User: The target is bacterial peptidyl-tRNA hydrolase: MKQVIVIRRDLKMRRGKEIAQGAHASMAALLQGATFEADGSVRVAVDPEARAWLQGAFTKIAVKVNSEEELLAVRDRAVAAGIPHALIQDAGRTEFHGVPTYTALAVGPASTERIDPVTGDLSLY

My starting nanobody is: QVQLVESGGGSVQAGGSLRLSCAASGYPISYLTVAWFRQAPGKGDERVAVIEGKDGSTNYADSVKGRFTISQDNAKNTVYLQMNSLKPEDTALYYCASGLQFFGVVALYNWGQGTQVTVSS

Folding the sequences together gives this model.
């Protein structure tokens, strides 16, 4: 089981912001199944692959793309394959001239066999 | 898992109106952030309007402000985009997406297939 974090290298984000965008993507992908309860608790429903990822090595792989078009193509492949994902759009107020900007995508968690067709051609970051 | 289905697209003369629907299933929209996006040929994605299901607050792109209205019907689990005073430059594939809003970002998880809007002069 692994999760792949896809980063927009072309945006030339400061290192700290880039790490934060990756963290947003990784956490948001898991929180997709979250229910925010009235008593202040958060319950997260996970599928069997996500459960195995949480209980195993918790593997994350960072890869890069160089355009919005490339990032969205990876998102489209994840959708077509039925792979859980989270696409991060930053509001853009501090770094992107007020323009909402796609910065990162998490693919999975899922089995390596299911993820490799989606992200296997991307360069490690 | 949330599923989103758009409807209400079509062809209209400039100055006309259309109402798009984003019907959600599998999760209540009252717990989601829902956004309408549009994609015209040769252009990047534009986030047109956003509604926060928890409190009904909205945000619009400058290009549509005053002409488009996003709204929700929790009983039908559906988000609407009322588009008035349409212009040829509004021609695009319109699709909805859902996710959660966090500090300074929106995480998007689910995507509709889109509905075509064509505005002729």
């Amino acid at each position: 089981m692994k999760q792949v974090i896809v980063i927009r290298r072309d945006l030339k984000m400061r290192r700290g912001k880039e790490i934060a965008q990756g963290a947003h993507a990784s956490m948001a992908a898991l929180l997709q199944g979250a229910t925010f309860e009235a008593d202040g608790s958060v319950r997260v429903a996970v599928d069997p692959e996500a459960r195995a990822w949480l209980q195993g090595a918790f593997t994350k792989i960072a890869v890069k793309v160089n355009s919005e078009e490339e990032l969205l193509a990876v998102r489209d492949r994840a959708v077509a394959a039925g792979i859980p994902h989270a696409l991060i759009q930053d509001a853009g107020r501090t770094e992107f001239h007020g323009v909402p900007t796609y910065t990162a995508l998490a693919v999975g968690p899922a089995s390596t066999e299911r993820i490799d067709p989606v992200t296997g051609d991307l360069s490690l970051y | 898992q949330v599923q989103l289905v758009e409807s209400g697209g079509g062809s209209v003369q400039a100055g006309g109106s259309l109402r798009l629907s984003c019907a959600a299933s599998g999760y209540p929209i009252s717990y989601l952030t829902v956004a309408w996006f549009r994609q015209a040929p040769g252009k990047g994605d534009e986030r047109v309007a956003v509604i926060e299901g928890k409190d009904g607050s909205t945000n619009y792109a400058d290009s549509v402000k005053g002409r488009f209205t996003i709204s929700q019907d929790n009983a039908k689990n559906t988000v609407y985009l009322q588009m008035n005073s349409l212009k040829p430059e509004d021609t695009a594939l319109y699709y909805c997406a859902s996710g959660l809003q966090f500090f300074g970002v929106v995480a998007l998880y689910n995507w509709g297939q889109g509905t075509q809007v064509t505005v002729s002069s």

Where do they meet?

Advisor: Numbering each chain sequentially, the binder's CDR3 backbone pairs with the target's L87, Q89 and A91, beside a helix bearing H24, A28 and Q32. CDR1 and the framework add flanking contacts. All structures and outcomes here are computed by structure prediction, not measured.

User: Would ordering G to A at position 104, V to D at 105 and Y to W at 109 give me a better binder?

Advisor: No, a far worse one is predicted, with no reliable pose. Binder V105 sits against the target's H24, I88 and D90, where aspartate might be repelled by D90, but the replacements cannot be separated.

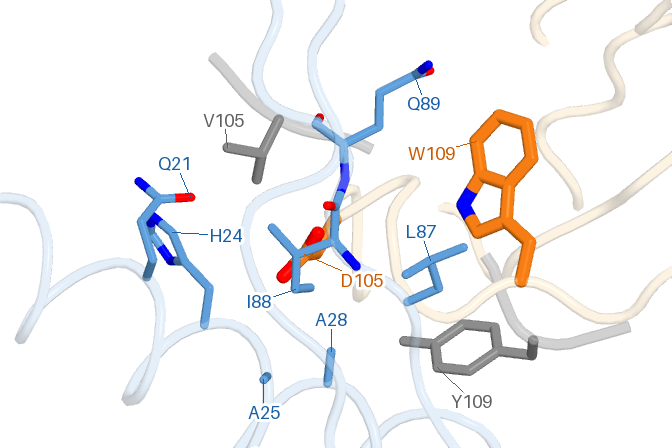
Y to W at 109 and V to D at 105, overlaid on the earlier pose near target H24, A28 and I88, with old side chains gray, new ones orange and target residues blue. Throughout, dashed lines are the polar contacts of just the one model drawn; a bond that most other predictions lack is treated as absent in the text.

User: Would F to I at position 102, G to A at 104 and N to D at 110 likely compromise the hold?

Advisor: Yes, severely, by prediction, and placement becomes uncertain. Binder F102 only grazes the target and N110 makes no lasting contact. G104 hydrogen-bonds to target A91 through its backbone, so glycine's flexibility may matter.

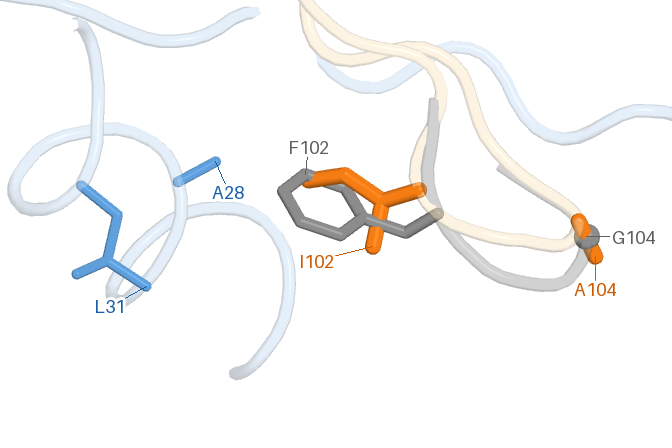
G to A at 104 and F to I at 102, with target A28 and L31.

User: What's the binding verdict on A to V at position 107?

Advisor: Unfavorable: much weaker predicted binding, without a dependable pose. The alanine lies just against the target's A28, L87 and I88, probably leaving too little room for anything larger.

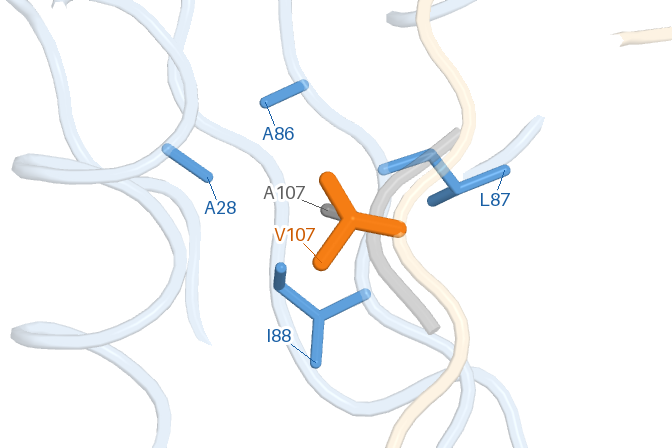
A to V at 107, with target A28, L87 and I88.

User: Tell me whether L to G at position 100, A to V at 107 and Y to F at 109 gain or lose affinity.

Advisor: This mutant loses much of its predicted affinity and has no settled pose. Valine at 107 could suffice, though phenylalanine also lacks the hydroxyl that bonds to the backbone of target A28.

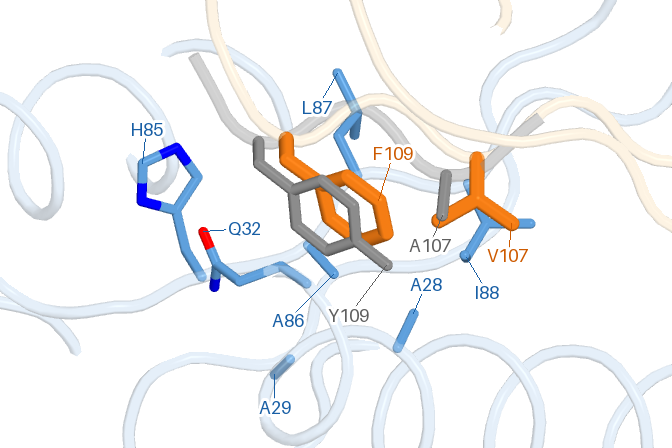
Y to F at 109 and A to V at 107, with target A28, Q32 and I88.

User: Are G to L at position 104, A to L at 107 and Y to L at 109 a help, a hindrance, or neither?

Advisor: A major predicted hindrance, with no trustworthy pose. Leucines enlarge two small residues along the target's strand and remove the hydroxyl at 109; any of these could contribute.

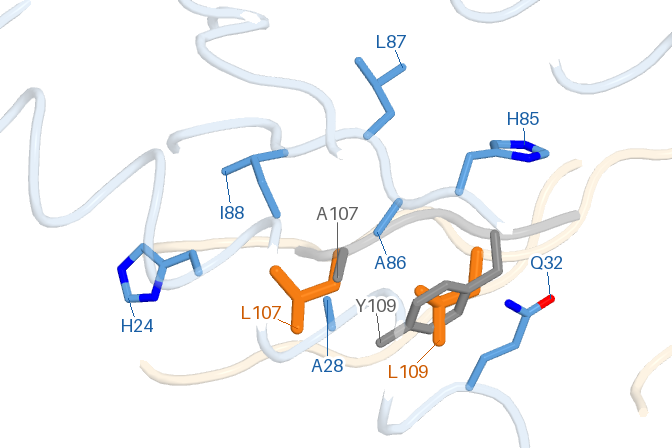
Y to L at 109 and A to L at 107, with target A28, A86 and I88.

User: Would F to V at position 102, V to H at 105 and Y to S at 109 give me a better binder?

Advisor: No, an equivalent one is predicted, so the start remains the running best. Binder V102 reaches target H24, and H105 hydrogen-bonds to target Q21 and D90. Binder S109 gives up the target's A28 but bonds to its H85 backbone, while binder D45 loses its bond to target Y102. Gains and losses may cancel.

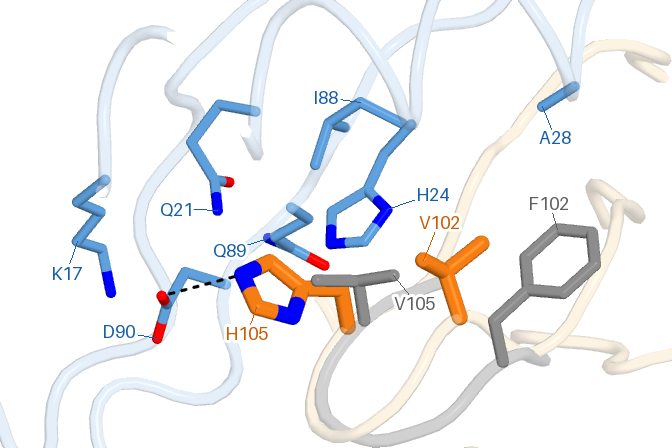
V to H at 105 and F to V at 102, with target Q21, H24 and D90.

User: Would Y to W at position 109 alone likely compromise the hold?

Advisor: Yes, a weaker hold is expected. Tryptophan still rests against the target's A28, Q32 and A86 but loses the hydrogen bonds to A28 and H85. Bulk apparently cannot replace them.

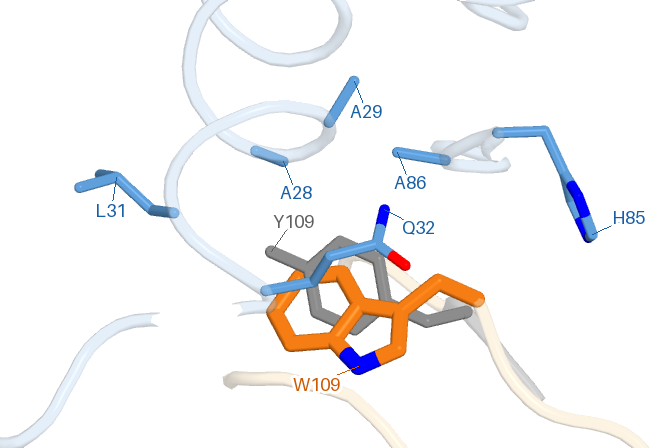
Y to W at 109, with target A28, Q32 and H85.

User: What's the verdict on V to L at position 106?

Advisor: Favorable: stronger predicted binding, making this the running best. Both residues make the same backbone bond with target Q89, so the contacts do not explain the gain.

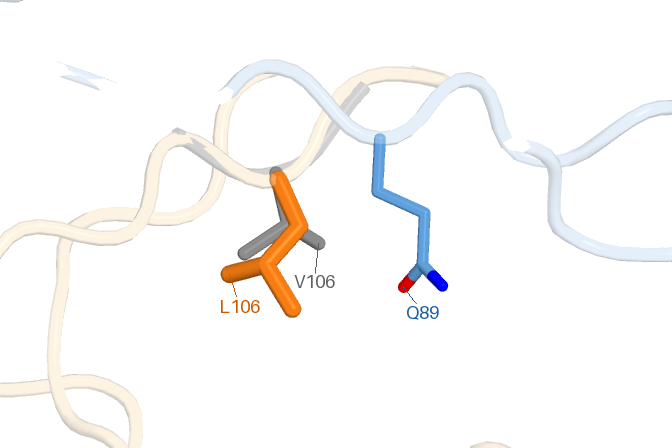
V to L at 106, with target Q89.

User: Does affinity rise or fall with L to F at position 100, A to L at 107 and Y to F at 109?

Advisor: It is predicted to fall sharply. Binder F100 only skims the target, and F109 keeps tyrosine's packing without its hydrogen bonds. Binder L107 presses against target A28 and I88 while V105 loses I88, suggesting crowding.

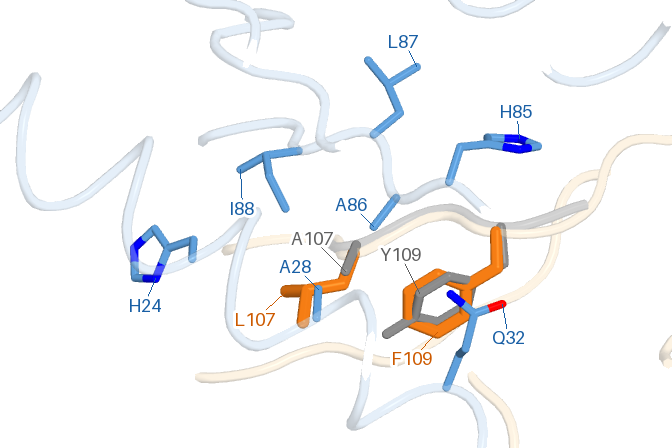
Y to F at 109 and A to L at 107, with target A28, Q32 and I88.

User: Do Y to R at position 27, L to K at 106 and Y to G at 109 help or hinder?

Advisor: They hinder greatly in the prediction, leaving the pose unresolved. Glycine removes the side chain lying against the target's A28, Q32 and A86, but the new positive charges in CDR1 and CDR3 may also matter.

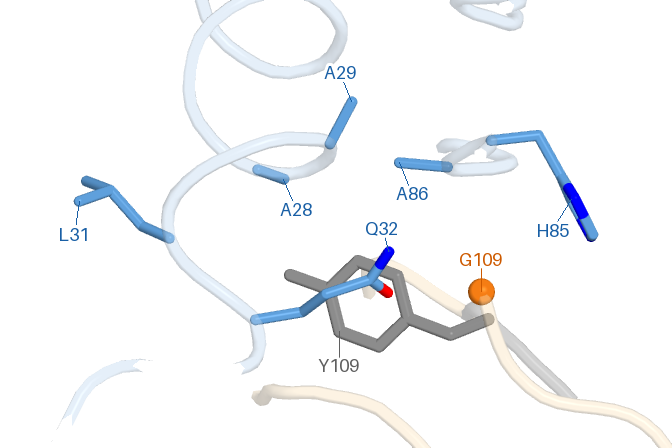
Y to G at 109, with target A28, Q32 and A86.

User: Would ordering Y to I at position 27, V to T at 105 and L to M at 108 give me a better binder?

Advisor: No, a far worse one is expected. Binder I27 loses tyrosine's light touch on target A34 and T35, while M108 keeps the backbone bond with target L87. The more polar T105 retains target H24 but loses I88, one possible cause.

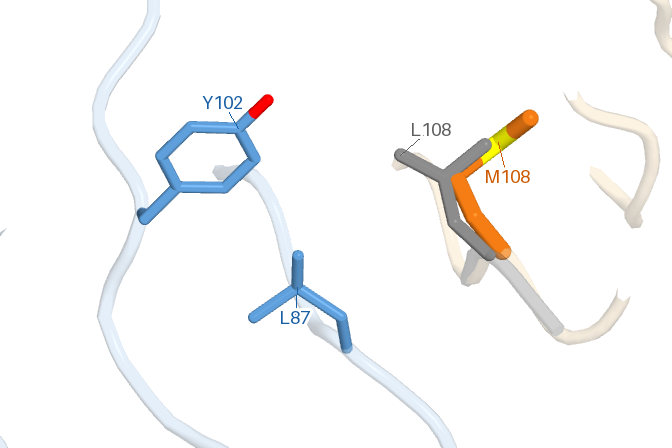
L to M at 108, with target L87 and Y102.

User: Would F to W at position 102, V to I at 105 and Y to S at 109 likely compromise the hold?

Advisor: Unlikely; it is predicted to tighten, and this becomes the running best. Binder W102 trades target L31 for A28, and I105 adds target D90 to H24 and I88. Binder S109 lets go of target A28 and A86 but keeps Q32 and adds a bond to the H85 backbone. Its hydroxyl may supply what tryptophan's ring cannot, though no replacement earns sole credit.

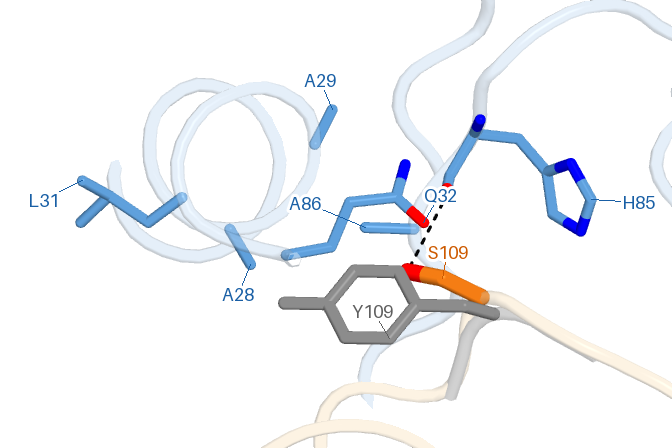
Y to S at 109, with target A28, Q32 and H85.

User: What's the verdict on S to R at position 30, L to S at 32 and T to A at 33?

Advisor: Favorable: stronger computed binding, so these carry forward. None of these CDR1 positions steadily touches the target, before or after. However, binder Y27 gains target A34 and binder Y31 gains F36, while binder W111 loses V79. The loop may be settling differently.

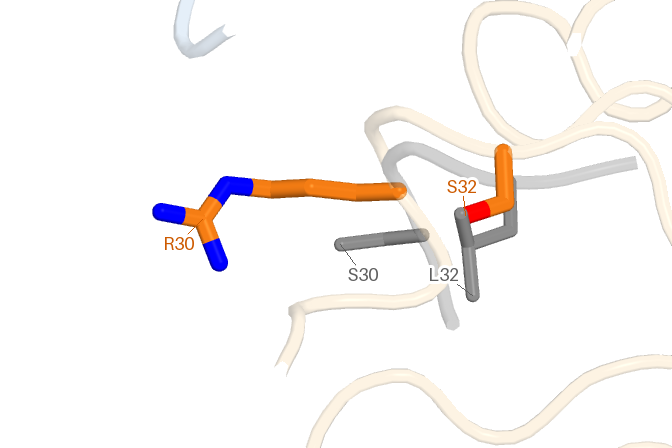
L to S at 32 and S to R at 30, with no target residue close enough to draw.

User: Tell me whether N to A at position 59, G to L at 104 and L to T at 106 gain or lose affinity.

Advisor: They lose predicted affinity heavily, and no firm pose emerges. Binder N59 in CDR2 only brushes target R93. The other positions bond to the backbones of target A91 and Q89, a pairing the replacements might disturb.

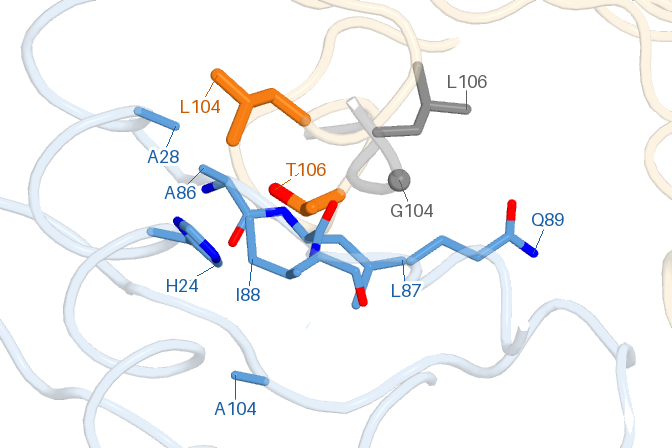
G to L at 104 and L to T at 106, overlaid on the earlier pose near target L87, I88 and Q89.

User: Are Y to H at position 27, G to L at 104 and L to F at 106 a help, a hindrance, or neither?

Advisor: A predicted hindrance. Binder H27 preserves tyrosine's contacts with target G33 and A34. Both CDR3 backbone bonds survive, and L104 adds packing against target A91 and R93. Yet binder F103 loses R93 and binder R47 loses target P100, perhaps displaced by the added bulk.

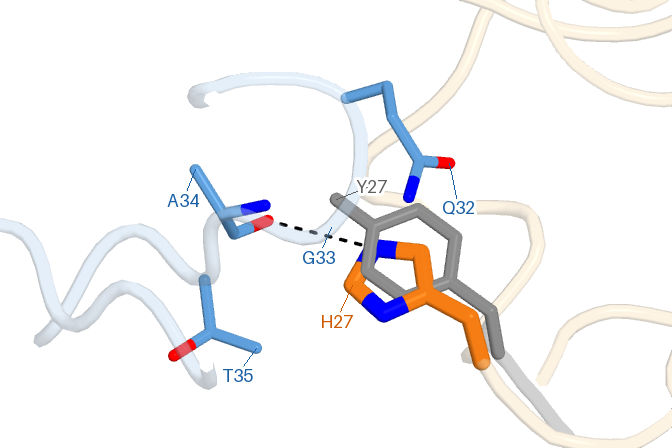
Y to H at 27, with target G33 and A34.

User: Which design is best overall?

Advisor: The one carrying R30, S32, A33, W102, I105, L106 and S109, with a confidently modelled interface and far stronger predicted binding than the start: QVQLVESGGGSVQAGGSLRLSCAASGYPIRYSAVAWFRQAPGKGDERVAVIEGKDGSTNYADSVKGRFTISQDNAKNTVYLQMNSLKPEDTALYYCASGLQWFGILALSNWGQGTQVTVSS

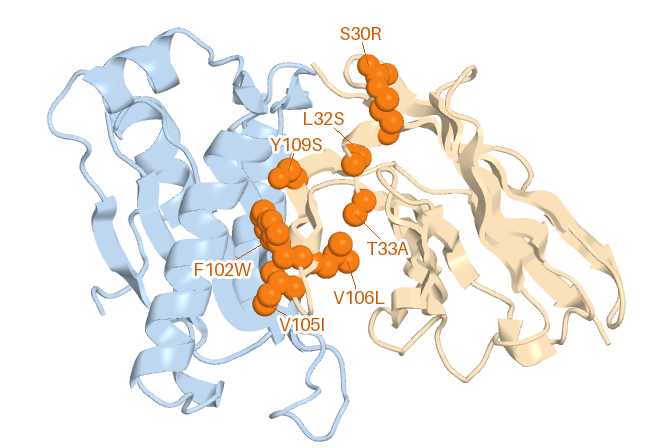
The final complex, target pale blue and binder pale orange, with changed side chains as orange spheres.

User: What does this target want from a binder?

Advisor: The predictions favor CDR3 backbone pairing from binder 104, 106 and 108 to target A91, Q89 and L87. They prefer alanine at 107, leucine over valine at 106, and probably glycine at 104, although it is never changed alone. Binder 105 suits isoleucine against target H24 and I88, with histidine apparently tolerated. At 109, they favor a hydroxyl that can reach the target's backbone, from serine or tyrosine.

Around this core, binder Y27 and Y31 cover target G33 to F36, W102 meets target A28, and framework D45, R47 and W111 hold target Y102, Q89 and H85, respectively. The predictions argue against enlarging 107, against tryptophan at 109 and, less certainly, against any side chain at 104 or losing the hydroxyl at 109.